# Mutating a minibinder against 4-carboxymuconolactone decarboxylase

The target is 4-carboxymuconolactone decarboxylase from Bacillales.

Target sequence: MMNESIEYCIQEKMREKAPAFAHYSEKILFEEVWRDDTLTLRERSLCTVSVLISLGNTEQLPFHLRLAKQNGIKENEMIALITHMAFYVGWPKAVAALHIAMNDMES

Starting binder sequence: QTRDERIDEMEKAHMAEVAVDFVLNGGDLGMTKAELIAGLRLVAAELEPNDRPIIEGLIERVRRAQ

Predicted structure:
């Protein structure tokens, strides 16, 4: 077999460590769910961010806020989402999300 | 950049984030910190320049974990 791989390929390391997880991420989540245009990439990012806010997941939220920005979500729209969510998920989780959003989006 | 190309970039960035989260929570990918950062830089190189800050955020997260 020819050596085709990049020595520090994260995707290959994940395929080795968690093959079913990597397979479903590649072949279903991204090849099917994200490619289904019933919802736009923008709308799907808003859904994902909303879930992370609800869970209080502050470790992954900055990554998904940046991804949402690249999918067309503006800072004022993200703040509006967080404001809306405050009344459903509770004020402390919304404040944590607001802090992260204002620091990471640099508007 | 087409919608399909955007999704392909999202997949690469997502797996990088999952790997970083796994390692920082005590998981073992058989990679040193330096090797993980090198791998993240390879991912960033595959992205459009305007998307690279997504990965730079992950690199910073890895650096700050010590």
């Amino acid at each position: 077999m020819m050596n085709e791989s990049i020595e520090y390929c994260i995707q290959e390391k994940m395929r080795e460590k968690a093959p079913a997880f990597a397979h479903y991420s590649e072949k279903i989540l991204f090849e099917e769910v994200w490619r289904d245009d019933t919802l736009t990439l923008r709308e799907r990012s808003l859904c994902t961010v909303s879930v992370l806010i609800s869970l209080g997941n502050t470790e992954q939220l900055p990554f998904h806020l940046r991804l949402a920005k690249q999918n067309g979500i503006k800072e004022n729209e993200m703040i509006a989402l967080i404001t809306h969510m405050a009344f459903y998920v509770g004020w402390p989780k919304a404040v944590a999300a607001l802090h992260i959003a204002m620091n990471d989006m640099e508007s | 950049q087409t919608r399909d190309e955007r999704i392909d970039e999202m997949e690469k960035a997502h797996m990088a984030e999952v790997a970083v989260d796994f390692v920082l929570n005590g998981g073992d990918l058989g990679m040193t910190k330096a090797e993980l950062i090198a791998g993240l830089r390879l991912v960033a190189a595959e992205l459009e320049p305007n998307d690279r800050p997504i990965i730079e955020g992950l690199i910073e997260r890895v650096r700050r974990a010590q």

Every structure and binding outcome described here comes from computation, and none has been measured in an experiment.

## 1. Candidate E11L/V18E

Consider E11L/V18E. Relative to the running best, at this point the starting binder, predicted affinity is neither raised nor lowered. Both mutations lie in helix 1. Leucine at 11 still touches target E26 and F30 while removing a negative charge near target E26 and E31. Glutamate at 18 stays against target F21 and adds a hydrogen bond to target S25. Binder M15, however, leaves target M14 and A22, so gains and losses may cancel. Neither mutation is kept.

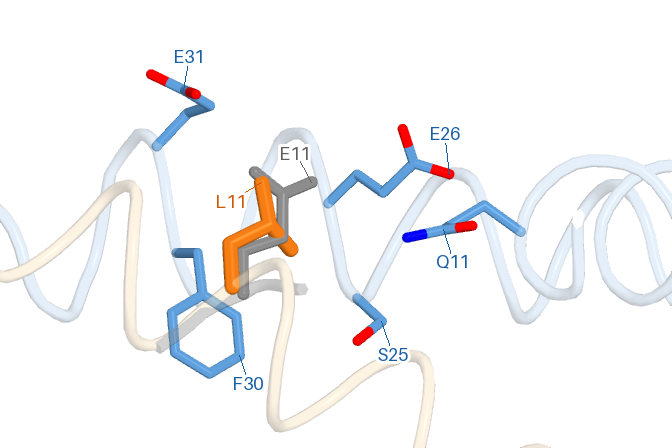
E11L near target E26, F30 and E31, with the old side chain in gray, the new one in orange and target residues in blue. Here and below, any dashes link polar atoms that lie close in one sampled model; some don't hold up in repeat predictions, and the text doesn't count them.

## 2. Candidate D4W/R6T

Carrying D4W/R6T, the modelled complex appears less stable than the running best. Near the start of helix 1, binder D4 forms a salt bridge and a backbone hydrogen bond with target R35, whereas tryptophan merely rests against it. The short threonine at 6 retains target L41 but loses the arginine's hydrogen bond to the backbone of target Q70. Either mutation could be responsible, and both are dropped.

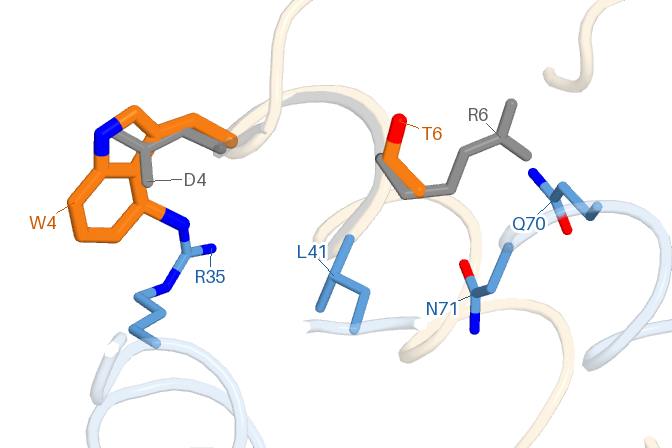
R6T and D4W with target R35, L41, Q70 and N71.

## 3. Candidate A19N/F22L/N25H/V43Q

In the A19N/F22L/N25H/V43Q variant, the predicted interaction with the target is weakened. Along helix 1, position 19 trades target M14 for I10, position 22 loses target K17, and histidine at 25 gains a hydrogen bond to target E59. Glutamine at 43, in helix 2, finds no lasting partner. Binder M10 and V18 also lose target F30 and F21, respectively. Poorer hydrophobic packing may outweigh the new polar contacts, and the set is discarded.

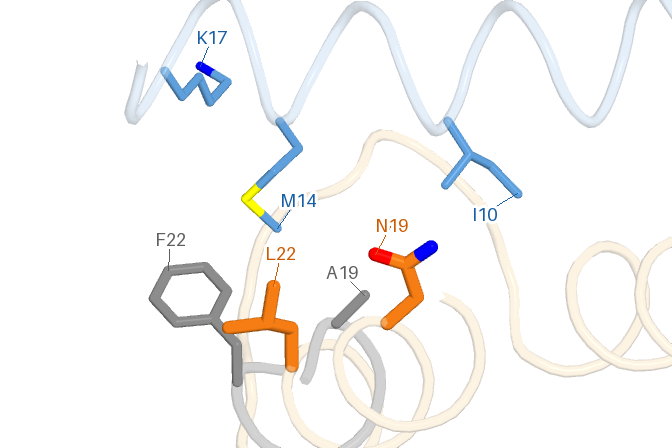
A19N and F22L with target I10, M14 and K17.

## 4. Candidate R6L/E35A

Consider R6L/E35A. Computed affinity is about level with the running best, which stays in place. Leucine at 6 keeps contact with target L41 and Q70 but cannot donate the arginine's hydrogen bond. Binder E9 and D51 form their own hydrogen bonds to target Q70, perhaps compensating. In helix 2, alanine at 35 still meets target Y8, so that contact does not seem to require a glutamate.

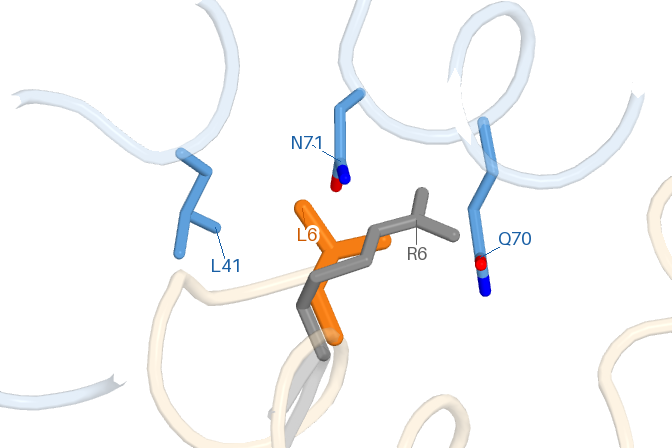
R6L beside target L41, Q70 and N71.

## 5. Candidate E11D/R61A

Carrying E11D/R61A, the complex is predicted to be far less stable than the running best. The binder cannot be placed reliably, so any explanation rests on the old contacts. Aspartate at 11 keeps the negative charge near target E26 and E31 with less reach toward F30. Alanine at 61, in helix 3, cannot replace the arginine's salt bridge with target E59. The two effects cannot be separated, and the pair is set aside.

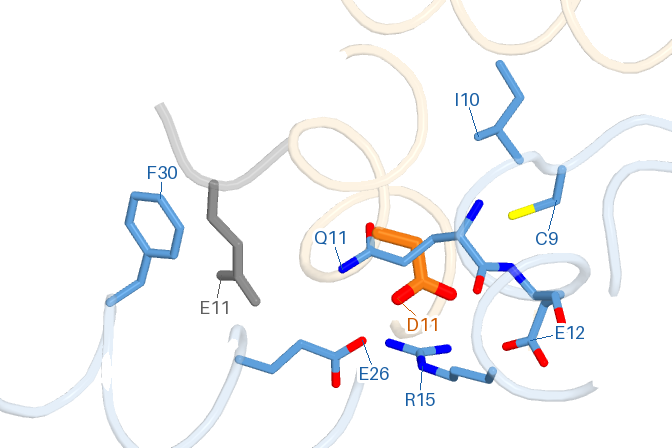
E11D laid onto the earlier design's pose, near target Q11, E26 and F30.

## 6. Candidate E11F

In the E11F variant, the predicted strength of the interaction is preserved. The ring lies against target S25, E26 and F30, and the acid that sat near target E26 and E31 is gone. This looks chemically favorable, although binder M15 loses target Q11, and the contacts do not clearly explain the lack of a gain. The starting binder remains the running best.

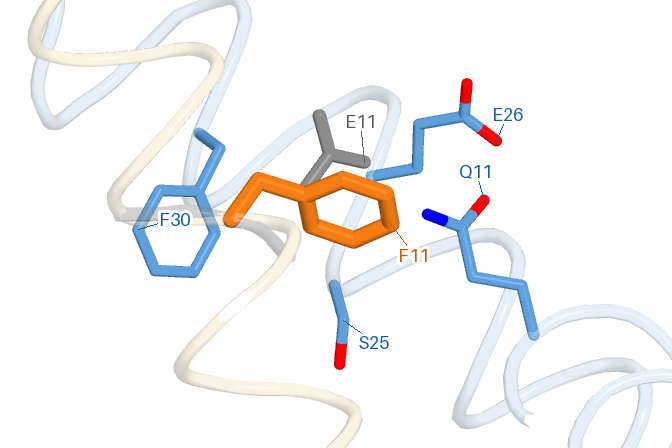
E11F among target Q11, S25, E26 and F30.

## 7. Candidate D4W/M10R

Consider D4W/M10R. Relative to the running best, expected affinity is sharply lowered, and no trustworthy bound structure emerges. Binder M10 normally sits against target F30, W34 and L67, a hydrophobic patch that should be a poor home for a charged arginine. D4W again removes the acid that pairs with target R35. The fall is larger than with D4W/R6T, which casts suspicion on M10R without isolating it. Both mutations are rejected.

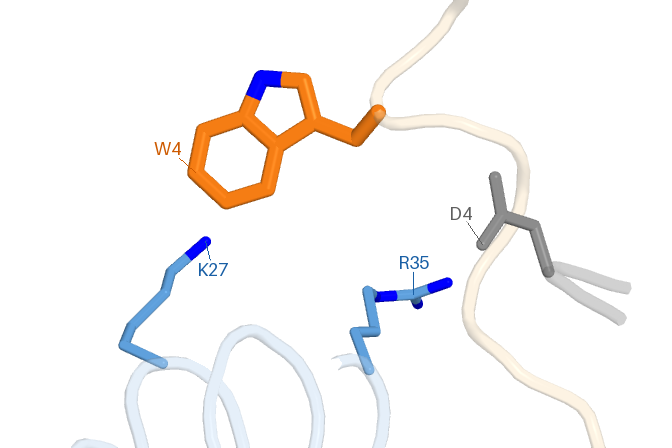
D4W overlaid on the earlier design's pose, with target K27 and R35.

## 8. Candidate R3V/M31D

Carrying R3V/M31D, the computed complex appears less stable than the running best. Valine at 3 keeps target L41 but gives up target D37 and the hydrogen bonds to the backbone of target W34 and R35. In the loop after helix 1, aspartate at 31 gains a salt bridge with target K13 but loses Y8. Binder E35 and L36 also part from target Y8 and I10. The new charge pair apparently cannot repay these losses, and neither mutation is retained.

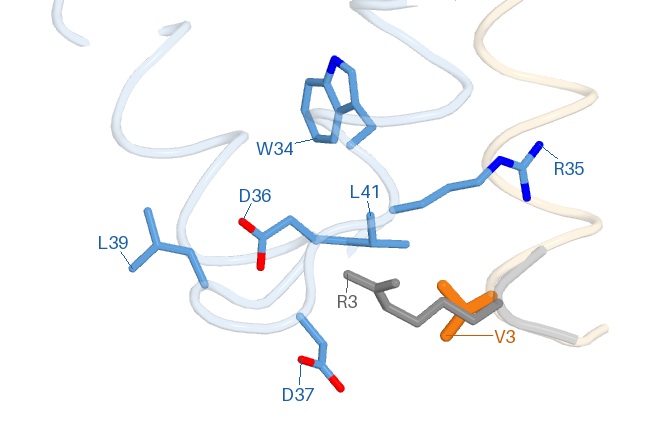
R3V with target W34, R35, D37 and L41.

## 9. Candidate P53E

In the P53E variant, the modelled interaction keeps about the same strength. The proline in helix 3 only grazes target R66, while glutamate forms salt bridges with target R66 and K69. Binder N50 meanwhile loses its backbone hydrogen bond to target Q70. Surface salt bridges often yield little because water already stabilizes the separate charges, which may apply here. The running best is unchanged.

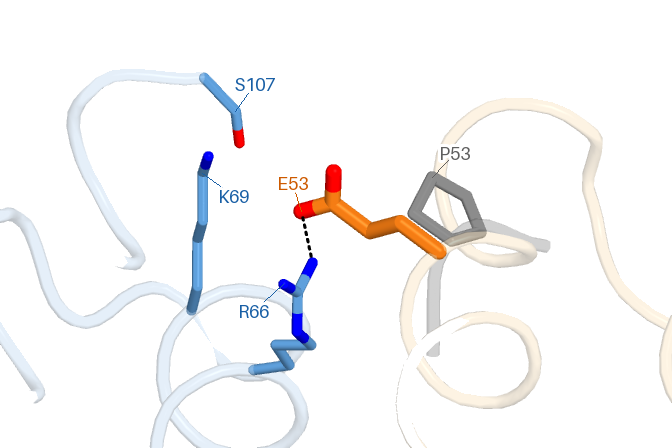
P53E near target R66 and K69.

## 10. Candidate E46K

Consider E46K. Predicted affinity is neither raised nor lowered against the running best. This helix 2 position makes no persistent contact with the target as either glutamate or lysine, which probably explains why reversing its charge matters so little. A new contact between binder A38 and target Y8 brings no evident benefit, and the mutation is not adopted.

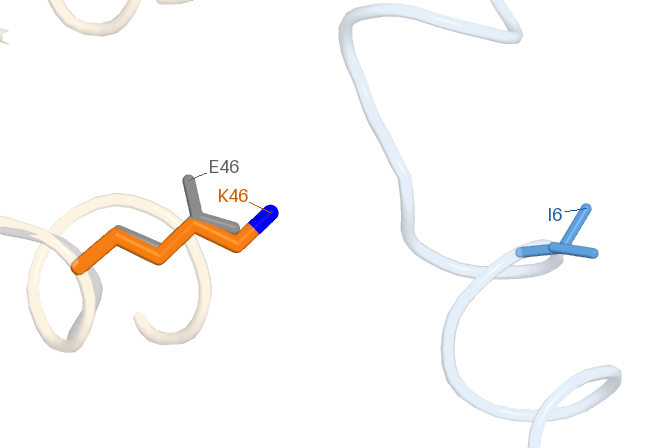
E46K shown with target I6.

## 11. Candidate D8Y/A16E/E17Q/E35D

Carrying D8Y/A16E/E17Q/E35D, the predicted complex appears much less stable than the running best, and its geometry is too uncertain to interpret. Judging from the old contacts, tyrosine at 8 forfeits a salt bridge with target R35, and glutamate at 16 brings charge near the hydrophobic target I10. The other mutations alter side chains that meet target Q60 and F63 (position 17) and Y8 (position 35). No single cause can be assigned, and all four are dropped.

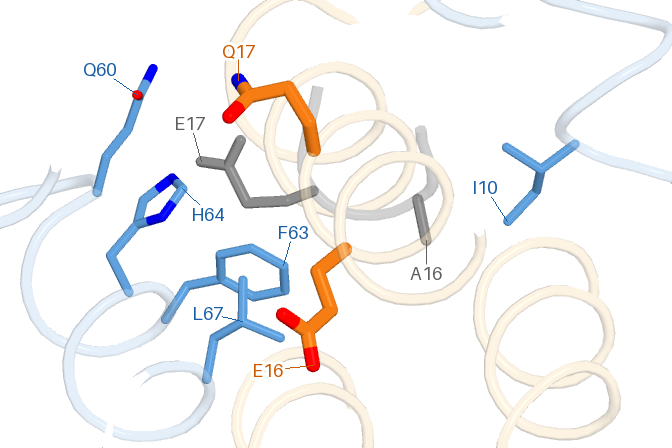
E17Q and A16E placed on the earlier design's pose, with target I10, Q60 and F63.

## 12. Candidate D21T

In the D21T variant, the predicted interaction with the target is strengthened. The aspartate, late in helix 1, sits close to another acid, target E59. Threonine removes that charge and makes contact with target Q60. One helical turn away, binder E17 gains a hydrogen bond to the same glutamine. Relief of repulsion and a better local fit are the likely reasons. D21T is carried forward in the new running best.

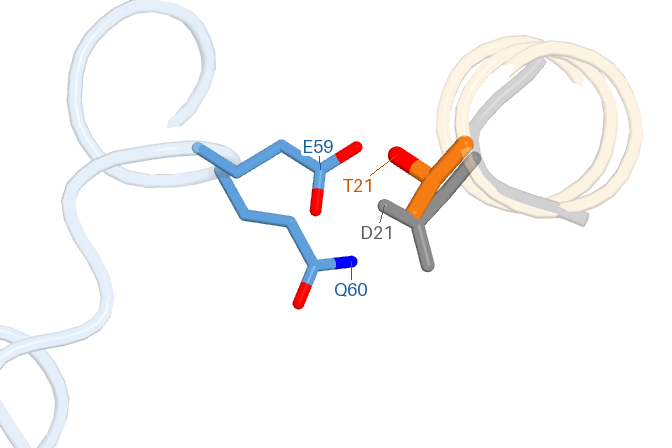
D21T beside target E59 and Q60.

## 13. Candidate I54L/G57P

Consider I54L/G57P. Relative to the running best, computed affinity is raised. In helix 3, leucine at 54 keeps target R66, L67 and Q70, while proline at 57 rests against target R66, which glycine hardly reaches. Binder L42 gains target Y8, though positions 54 and 58 lose target F63. Proline usually strains a helix, but here its ring may supply useful contact surface. Neither mutation is tested alone, and both join D21T in the running best.

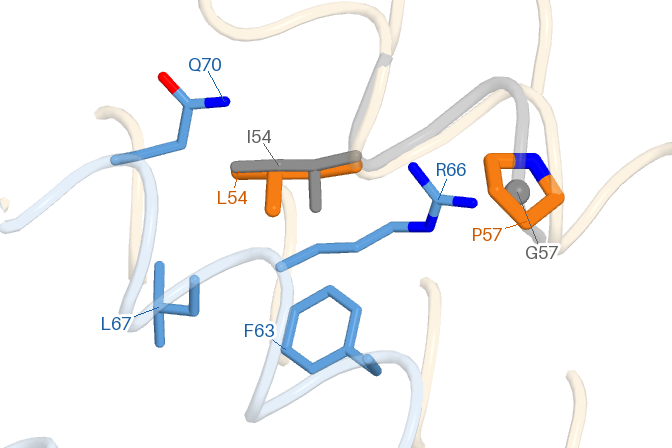
I54L and G57P with target F63, R66, L67 and Q70.

## 14. Candidate E17T

Carrying E17T, the modelled complex appears less stable than the running best. Binder E17 lies along target Q60 and F63 and hydrogen-bonds to the glutamine. The shorter threonine reaches only target F63, and binder T21 loses target Q60 as well. This suggests that position 17 needs enough length to deliver a polar group to that glutamine. Glutamate stays.

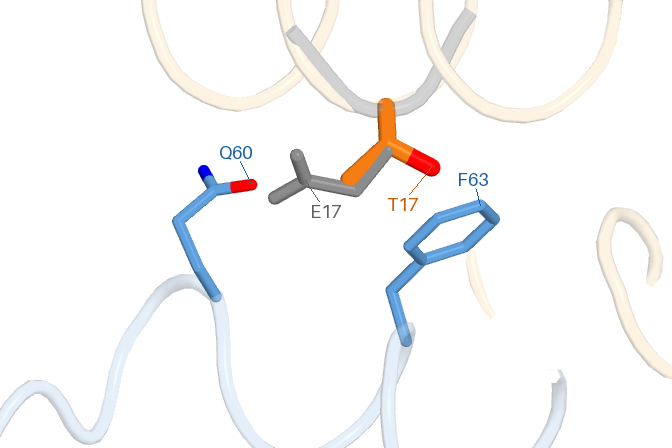
E17T next to target Q60 and F63.

## 15. Candidate R6K

In the R6K variant, the computed strength of the interaction is preserved. Lysine keeps the contact with target L41 and the hydrogen bond to the backbone of target Q70. It also touches target N71, though without the hydrogen bond that arginine makes there in the running best. One long, positive side chain seems able to stand in for the other, and arginine is retained.

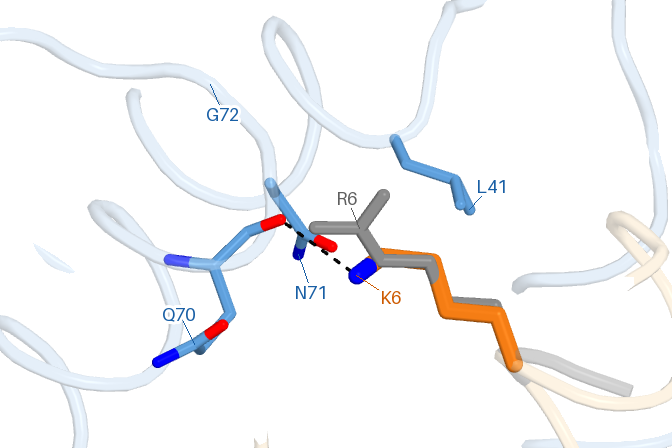
R6K with target L41, Q70 and N71.

## 16. Candidate E17I

Consider E17I. Predicted affinity falls far below that of the running best. Isoleucine still touches target Q60 and F63, but its side chain cannot form a hydrogen bond. Binder T21 again loses target Q60, and binder A38 and L42 lose target Y8. Together with E17T, this points to the value of the glutamate's hydrogen bond, although the contacts do not fully explain the larger drop. The mutation is discarded.

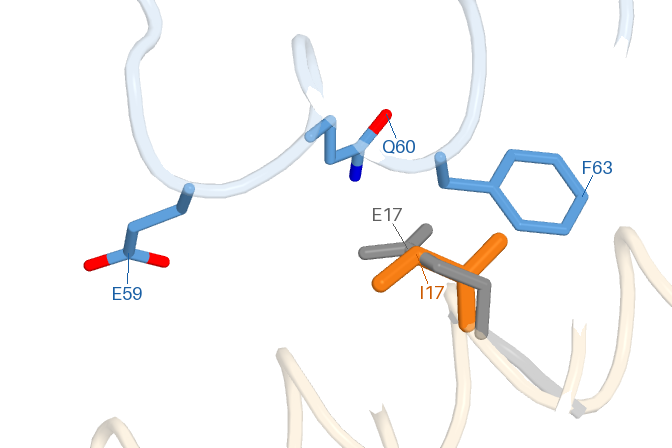
E17I near target E59, Q60 and F63.

## 17. Candidate E9Q/E11F/H14W/N50T

Carrying E9Q/E11F/H14W/N50T, the predicted complex appears more stable than the running best. Histidine at 14 touches target F30 and F63, and the larger tryptophan extends to target F21, S25 and L29 as well, covering a largely hydrophobic patch. Phenylalanine at 11 gives up a hydrogen bond to target Q11, adds target S25 and removes a like charge near target E26. Position 9 still has no regular partner, and position 50 keeps its backbone hydrogen bond to target Q70.

Because E11F alone makes little difference in the starting binder, H14W is a plausible contributor, but it is not isolated and the two rings may work together. All four mutations are carried forward.

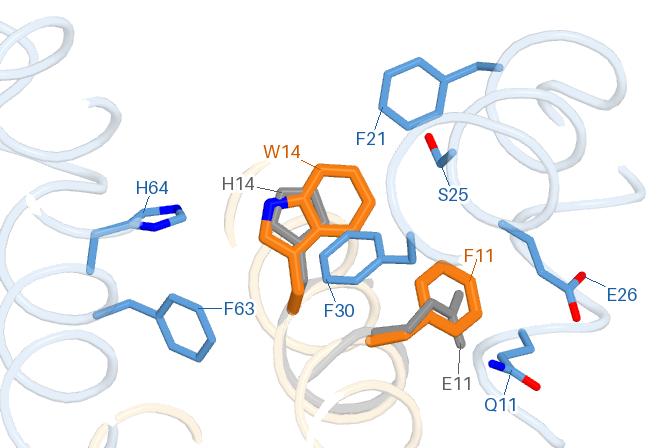
H14W and E11F among target F21, S25, E26, F30 and F63.

## 18. Candidate D4V/F11H/L40K/R61D

In the D4V/F11H/L40K/R61D variant, the modelled interaction is greatly weakened. Valine at 4 and aspartate at 61 lose the salt bridges to target R35 and E59, respectively. Histidine at 11 no longer meets target S25, and binder W14 loses target L29. Lysine at 40 abandons the hydrophobic target I10 and lies near the positively charged target R66. The damage probably has several sources, and the running best stands.

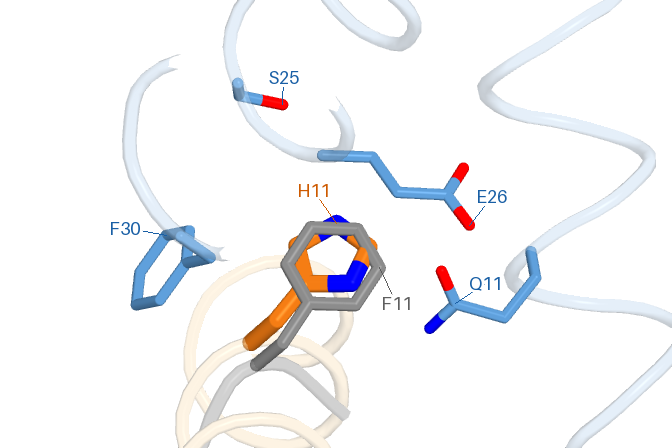
F11H with target Q11, S25, E26 and F30.

## The best design and what the target favors

The best design overall is candidate 17, which carries E9Q/E11F/H14W/D21T/N50T/I54L/G57P. It is predicted to bind far better than the starting binder, and its interface is modelled with confidence.

Final binder sequence: QTRDERIDQMFKAWMAEVAVTFVLNGGDLGMTKAELIAGLRLVAAELEPTDRPLIEPLIERVRRAQ

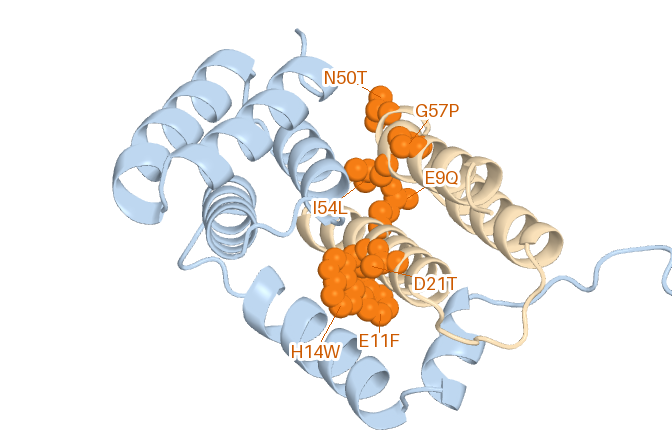
The whole final complex, with the target in pale blue, the binder in pale orange and side chains that differ from the start as orange spheres.

The predictions favor a hydrophobic face on helix 1, where binder I7, M10, F11 and W14 gather around target F30 and the tryptophan extends to target F21, L29 and F63. Beside this core, they favor glutamate at 17 to hydrogen-bond with target Q60, and a neutral residue such as threonine at 21, next to target E59. Further nonpolar contact comes from binder L29, M31, L36 and L40 along the target stretch from Y8 to K17, and from binder L54 and P57 around target R66.

At the edges, the favored designs keep binder R3 against the backbone of target W34 and R35, acids at 4 and 8 for target R35, and arginine at 61 for target E59, although the evidence for each comes from combined mutations. Position 6 accepts arginine or lysine.

The predictions argue against an acid at 21 or a branched threonine or isoleucine at 17. Less directly, they disfavor charge at the hydrophobic positions 10, 31 and 40. Adding salt bridges at 53 or reversing the charge at 46 brings no expected gain.